User: The target is a thioredoxin-dependent peroxiredoxin from Aphidomorpha.

Target sequence: MDQKHDEIQCKAIVSKPAPFWKATAVVNGHVTELKLSDYSGRYLVLFFYPQDFSRICPSELIALSDRVSEFRALNTEVVACSVDSYLSHQAWSRTLRSDGGIAIPKMPLLSDPTHVISKSYGCYLSELGHSLRAHYIIDMRGILRHVTINDLPVGRNISEILRLLEAFQYTDETETLCPADWKPGEPTIS

Starting minibinder: GPGDGRPLTREERLAYLQEALRRAERRERGEPPEDSDFSEDDLEFIESLAKKMTVANLKRLVKRLQ

Modelled complex:
Amino acid sequence: MDQKHDEIQCKAIVSKPAPFWKATAVVNGHVTELKLSDYSGRYLVLFFYPQDFSRICPSELIALSDRVSEFRALNTEVVACSVDSYLSHQAWSRTLRSDGGIAIPKMPLLSDPTHVISKSYGCYLSELGHSLRAHYIIDMRGILRHVTINDLPVGRNISEILRLLEAFQYTDETETLCPADWKPGEPTIS
Amino acid sequence: GPGDGRPLTREERLAYLQEALRRAERRERGEPPEDSDFSEDDLEFIESLAKKMTVANLKRLVKRLQ
Repeated sequence: MDQKHDEIQCKAIVSKPAPFWKATAVVNGHVTELKLSDYSGRYLVLFFYPQDFSRICPSELIALSDRVSEFRALNTEVVACSVDSYLSHQAWSRTLRSDGGIAIPKMPLLSDPTHVISKSYGCYLSELGHSLRAHYIIDMRGILRHVTINDLPVGRNISEILRLLEAFQYTDETETLCPADWKPGEPTIS
Repeated sequence: GPGDGRPLTREERLAYLQEALRRAERRERGEPPEDSDFSEDDLEFIESLAKKMTVANLKRLVKRLQ
């Protein structure tokens, strides 16, 4: 076919501006539109997950939702994204945790049914029709600072995302360096 | 409130973290919660911080915002 329709290539390069996105999202159960520039002046964690109503994704999204306060204390917002329609996101939001749902999560669910966002971020796997478990830390100026991509069987460590957020924020504020295995509160290198 | 998706100001983050720290310190001492002037929505956010974060972590974040 038409190679122009397949020209969406990964533009997510650490240390460079994050790829633009604008899409329908479900926020507190309500449909709205969000875009990357809405997050200027705050850190953003763009958190891709394979699919609504899957096995591992509820555990990750529930953990994110229950810990949103920790992110917000670090001037950081979380946006979760999958290839599902906003209708699926709404249904999943309304479904009890005991029934495989996530019960109105405390972060937006962004809808990427055209795969434009996940392709531009480099985590879409065409043979599967959905994304890998990838997340992107984008700073207050819209610069991509970190990428993690897990293969499907292993959910991500939310505490590690928080550690990296503190590390990037602290090193930016102090112009120091975090050594290997650094934890918040430990010394940095001048 | 903090759960409505709008950005939190630096002043709001500091106030919430200070109250979360106070609550976490009281819990470590075995003291019961005290009444507060914070709204019910604010208290949900504050309690989440106080339960999820250690006293040391809360102190560090408060100092960083001051």

All structures and binding effects here are computed, not measured. What happens when the binder gets L49I and R64G?

Reply: Predicted affinity decreases sharply. In the starting binder, L49 in helix 2 rests against the target's S69, while R64 in helix 3 hydrogen-bonds to Q169 and forms a salt bridge with E173. The variant has no reliable pose, so its contacts are unknown. Glycine removes the charged side chain and isoleucine branches closer to the backbone, so either swap could be responsible.

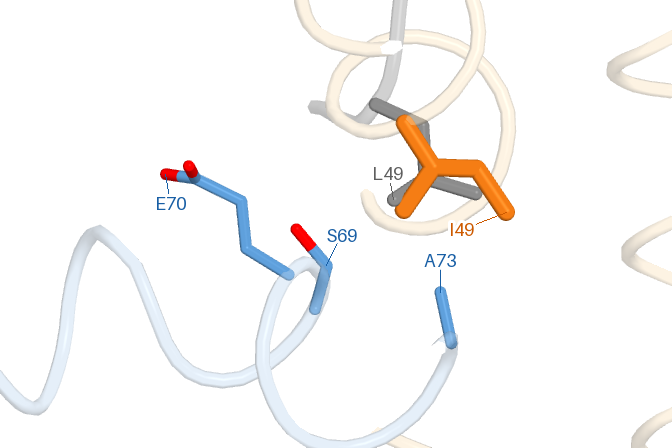
L49I near S69, E70 and A73, with the old side chain gray, the new one orange and target residues blue. In every panel, a dashed line is a polar contact in that particular model; a bond that most other predictions lack is treated as absent in the text.

User: What about L8Q alone?

Reply: This design decreases predicted affinity. L8, in the binder's opening loop, lies against the target's R72, and with glutamine the binder cannot be placed with confidence. Arginine has a nonpolar stem, which plausibly suits leucine better than a polar amide.

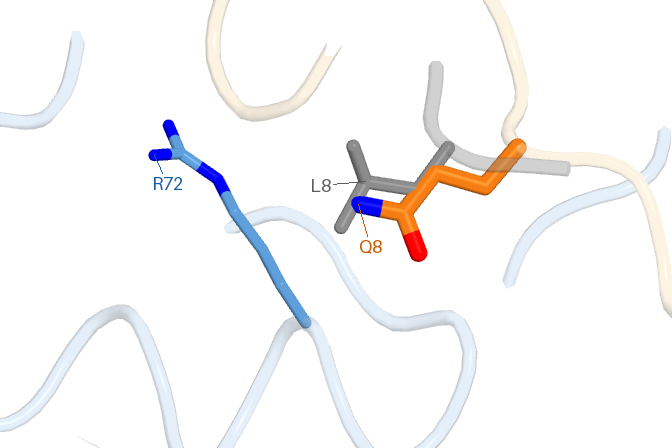
L8Q beside the target's R72.

User: And L49A with R60S?

Reply: There is a large decrease in predicted affinity. Beforehand, L49 touches the target's S69, and R60 in helix 3 pairs with E166 and leans on P184. No dependable pose emerges afterward. Both swaps shorten a contacting side chain and serine also drops the charge, but their effects cannot be separated.

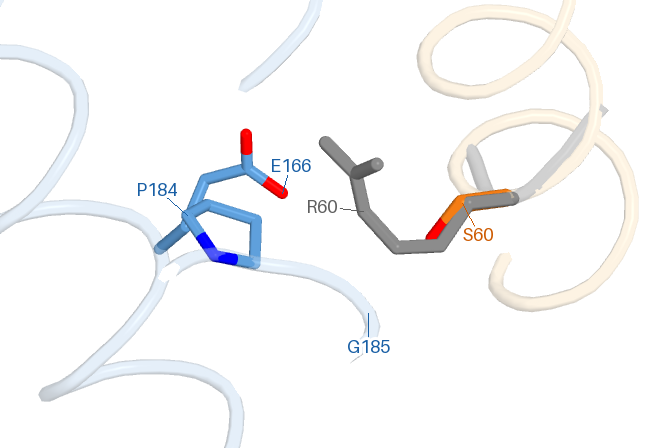
R60S laid onto the earlier design's pose, near the target's E166, P184 and G185.

User: How do T9S and K52N fare?

Reply: Predicted affinity increases, and this design becomes the running best. Loop position 9 makes no lasting target contact with either residue. In helix 2, K52 lies against the target's R67 and E70, whereas N52 keeps the E70 contact and hydrogen-bonds to the backbone of D66. That bond, and the removal of a positive charge near R67, may explain the gain, though neither swap is tested alone.

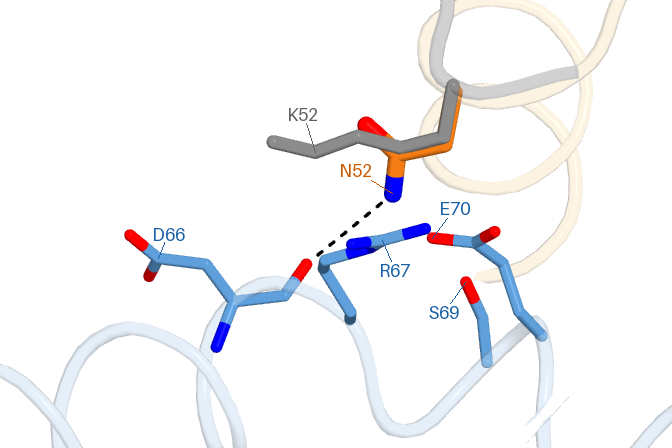
K52N among the target's D66, R67, S69 and E70.

User: What does G3Y do on top of that?

Reply: It increases predicted affinity and joins T9S and K52N in the running best. G3, in the opening loop, only grazes the target's R72 and K106. Tyrosine's ring settles against V68 and K106, probably supplying packing that glycine cannot. Helix 2 adjusts too: S48 takes over the hydrogen bond to the D66 backbone, N52 bonds to E70 instead, and L49 gains contact with E70.

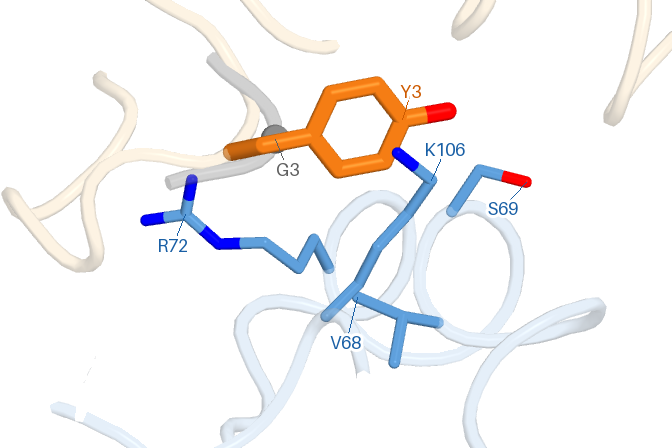
G3Y with the target's V68, S69, R72 and K106.

User: Suppose the swaps are R13Y and N52Q.

Reply: Predicted affinity decreases steeply. In the running best, R13 in helix 1 lies along the target's A73 and N75, and N52 hydrogen-bonds to E70. The variant's placement is too uncertain to read contacts from. A rigid ring may fit poorly where flexible arginine lies, or glutamine's extra length may misplace the amide.

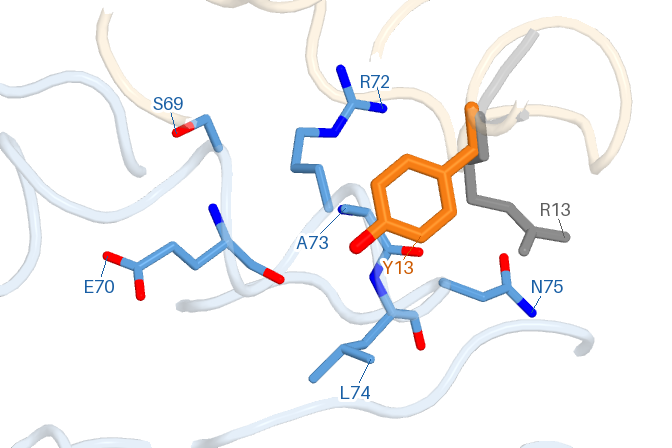
R13Y laid onto the earlier design's pose, near the target's R72, A73, L74 and N75.

User: What comes of P7I and L61K?

Reply: Together they decrease predicted affinity by a wide margin. Loop position 7 touches the target's R42 as either proline or isoleucine. In helix 3, L61 trades its hydrophobic contact with L74 for a K61 salt bridge to E166. An exposed charge pair may be a poor substitute for nonpolar packing, although losing proline could also loosen the loop.

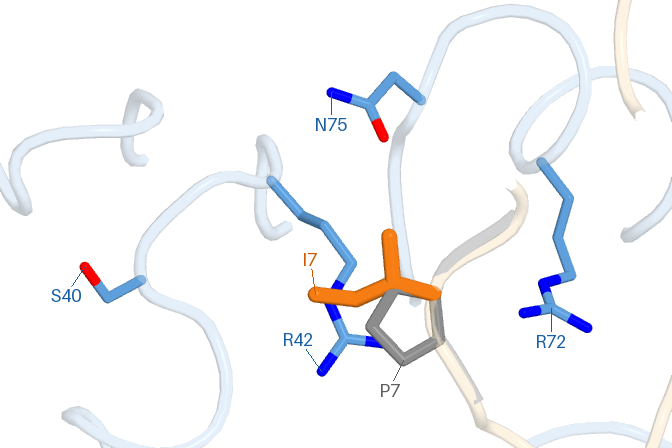
P7I near the target's S40, R42, R72 and N75.

User: And R13H plus R60L?

Reply: Again the decrease in predicted affinity is large. The swaps alter R13, which touches the target's A73 and N75, and R60, which meets E166 and P184. The new binding arrangement is unresolved. Histidine lacks arginine's reach and leucine cannot form a salt bridge, so both are plausible causes.

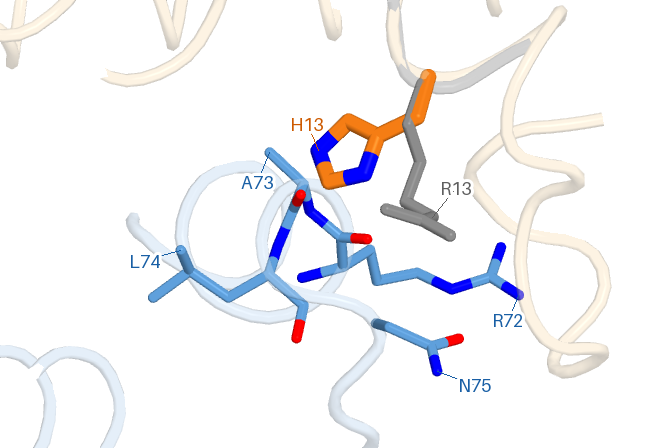
R13H laid onto the earlier design's pose, by the target's R72, A73, L74 and N75.

User: How about E44R and F45L, side by side in helix 2?

Reply: The pair brings a marked decrease in predicted affinity. E44 forms a salt bridge with the target's K106, but R44, now alike in charge, finds no stable partner. F45 covers S69 and R72, while the smaller L45 reaches only S69. The hydrogen bond to the D66 backbone also passes from S48 to N52. Charge repulsion and the lost aromatic surface could each contribute.

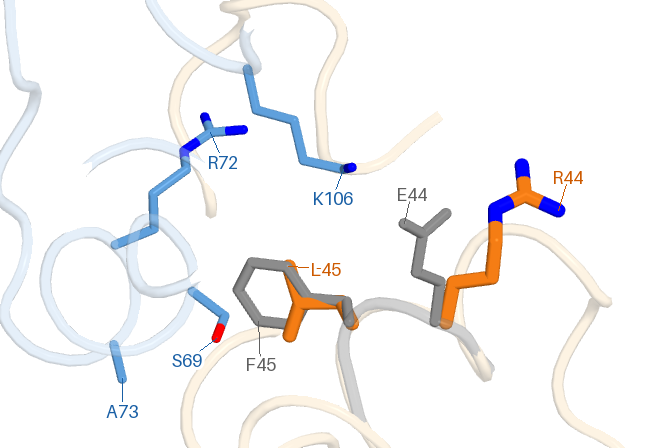
F45L and E44R with the target's S69, R72, A73 and K106.

User: What is the result of P2A with Y3G?

Reply: Predicted affinity decreases greatly. A2 keeps the backbone hydrogen bond that P2 makes to the target's R72. G3, however, gives up tyrosine's contacts with V68 and K106 and merely brushes R72, and the helix 2 adjustments seen with G3Y reverse. Since tyrosine helps on its own, its removal probably matters, though a floppier loop without P2 may add to the loss.

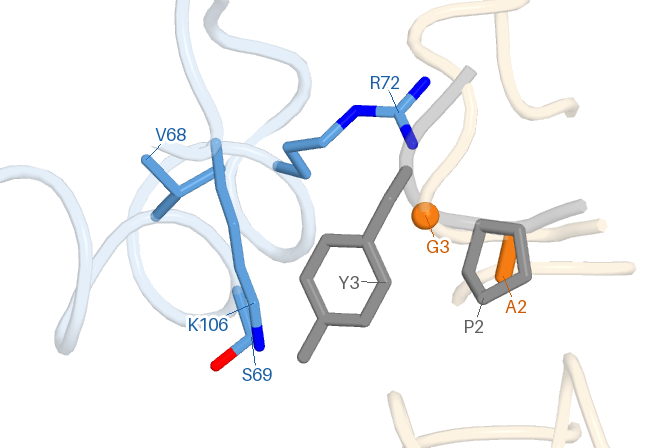
Y3G and P2A near the target's V68, S69, R72 and K106.

User: What if R60E is the only swap?

Reply: A decrease in predicted affinity follows. R60's salt bridge to the target's E166 and its contact with P184 disappear, leaving E60 in faint contact with Y170. The binder's N57 bonds to E166, L49 reaches A73 and R64 meets Y170, but hydrogen bonds from S48 to D66 and from R64 to Q169 are lost. This suggests that the acidic patch prefers a positive partner, consistent with the designs carrying serine or leucine here.

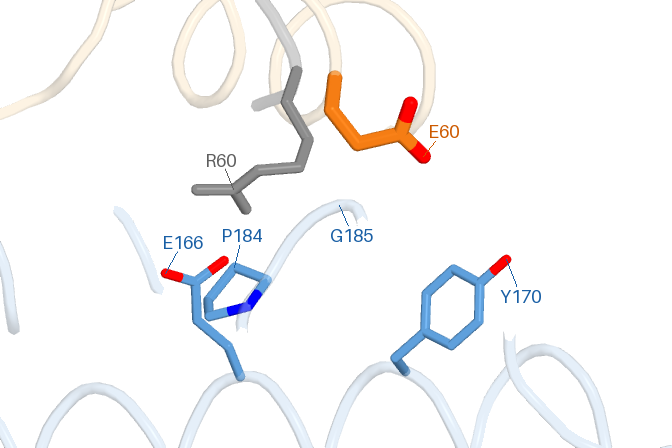
R60E with the target's E166, Y170, P184 and G185.

User: Where do R13K and F45H leave things?

Reply: With a severe decrease in predicted affinity. R13 originally contacts the target's A73 and N75, and F45 contacts S69 and R72, but this variant yields no trustworthy pose. Lysine keeps the charge without arginine's broad, flat tip, and histidine is smaller and more polar than phenylalanine. Either difference might weaken packing.

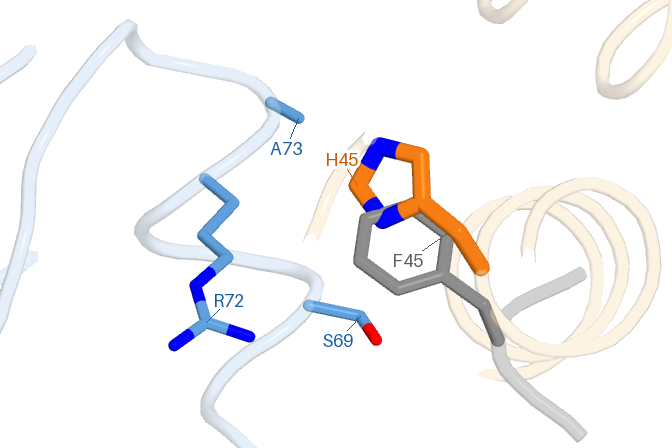
F45H beside the target's S69, R72 and A73.

User: What does L8M do?

Reply: Predicted affinity is essentially unchanged, so the running best keeps L8. Methionine lies against the target's R72 just as leucine does. Set beside the glutamine result, this suggests that nonpolar character matters more here than exact shape.

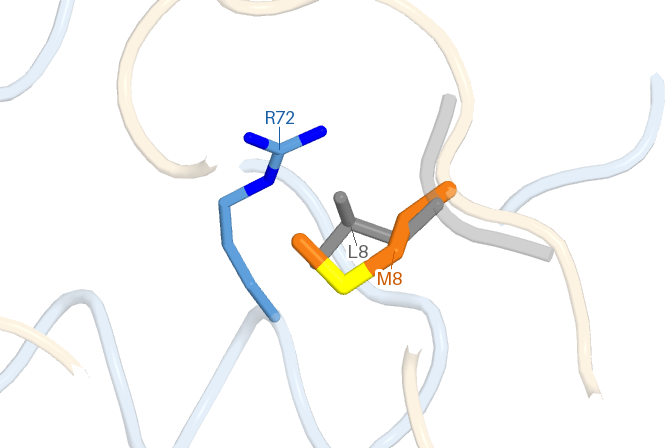
L8M beside the target's R72.

User: And R6W together with N52K?

Reply: This design decreases predicted affinity substantially. Loop position 6 keeps its backbone hydrogen bond to the target's R72. K52 still touches E70 but lacks asparagine's hydrogen bond to it. The binder also loses the contacts of L17 with A73, S48 with D66, and L49 with E70. Lysine may seat helix 2 less well, in line with the earlier K52N design, but the bulky tryptophan could share the blame.

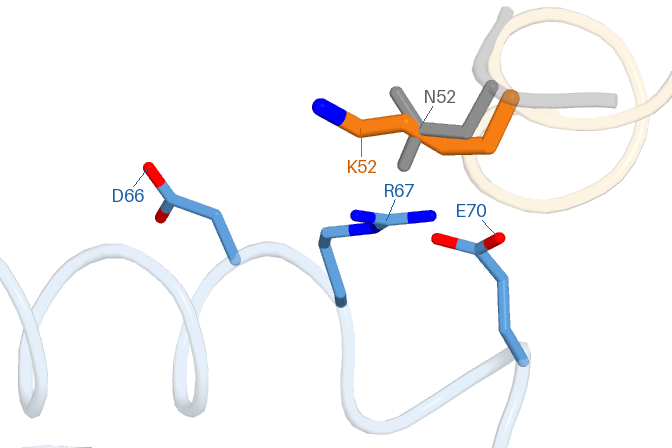
N52K near the target's D66, R67 and E70.

User: What happens with G1S and E44Y?

Reply: Predicted affinity holds about level, and neither swap is carried forward. G1 only skims the target's R72, and S1 has no persistent contact. Y44 replaces the salt bridge to K106 with packing against the same residue. The ring may compensate for the lost charge pair, so an acid does not appear essential there.

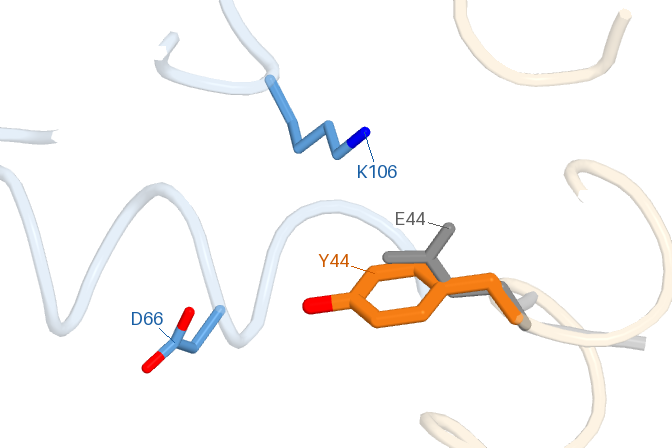
E44Y with the target's D66 and K106.

User: Which design is best overall, and what does this target want from a binder?

Reply: The best carries G3Y, T9S and K52N. Its predicted affinity is far above that of the start, and its interface is modelled with confidence.

Final sequence: GPYDGRPLSREERLAYLQEALRRAERRERGEPPEDSDFSEDDLEFIESLAKNMTVANLKRLVKRLQ

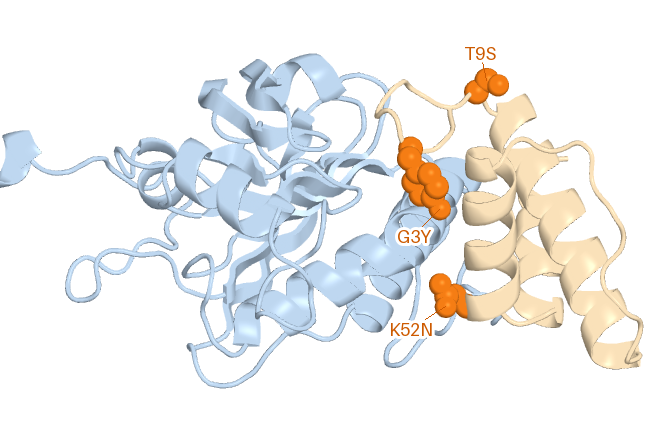
The final complex, with the target pale blue, the binder pale orange and side chains that differ from the start as orange spheres.

The predictions favor close packing along the target's helix from D66 to L74. In the binder's opening loop, that means tyrosine at 3 against V68 and K106, and leucine or methionine at 8 against R72, which also takes backbone hydrogen bonds from positions 2 and 6. In helix 2, they favor F45 and L49 for packing, with the short polar S48 and N52 bonding to D66, S69 and E70. Position 44 accepts glutamate or tyrosine facing K106. R13 covers A73 and N75, L61 covers L74, and the positive R60 and R64 meet the acidic E166 and E173.

The clearest things to avoid are glycine at 3, glutamine at 8 and glutamate at 60, each supported by a single-swap comparison. The predictions also disfavor replacing R13, F45, L49, N52, L61 or R64, or putting arginine at 44, but that evidence comes from paired swaps and is less certain for any one position.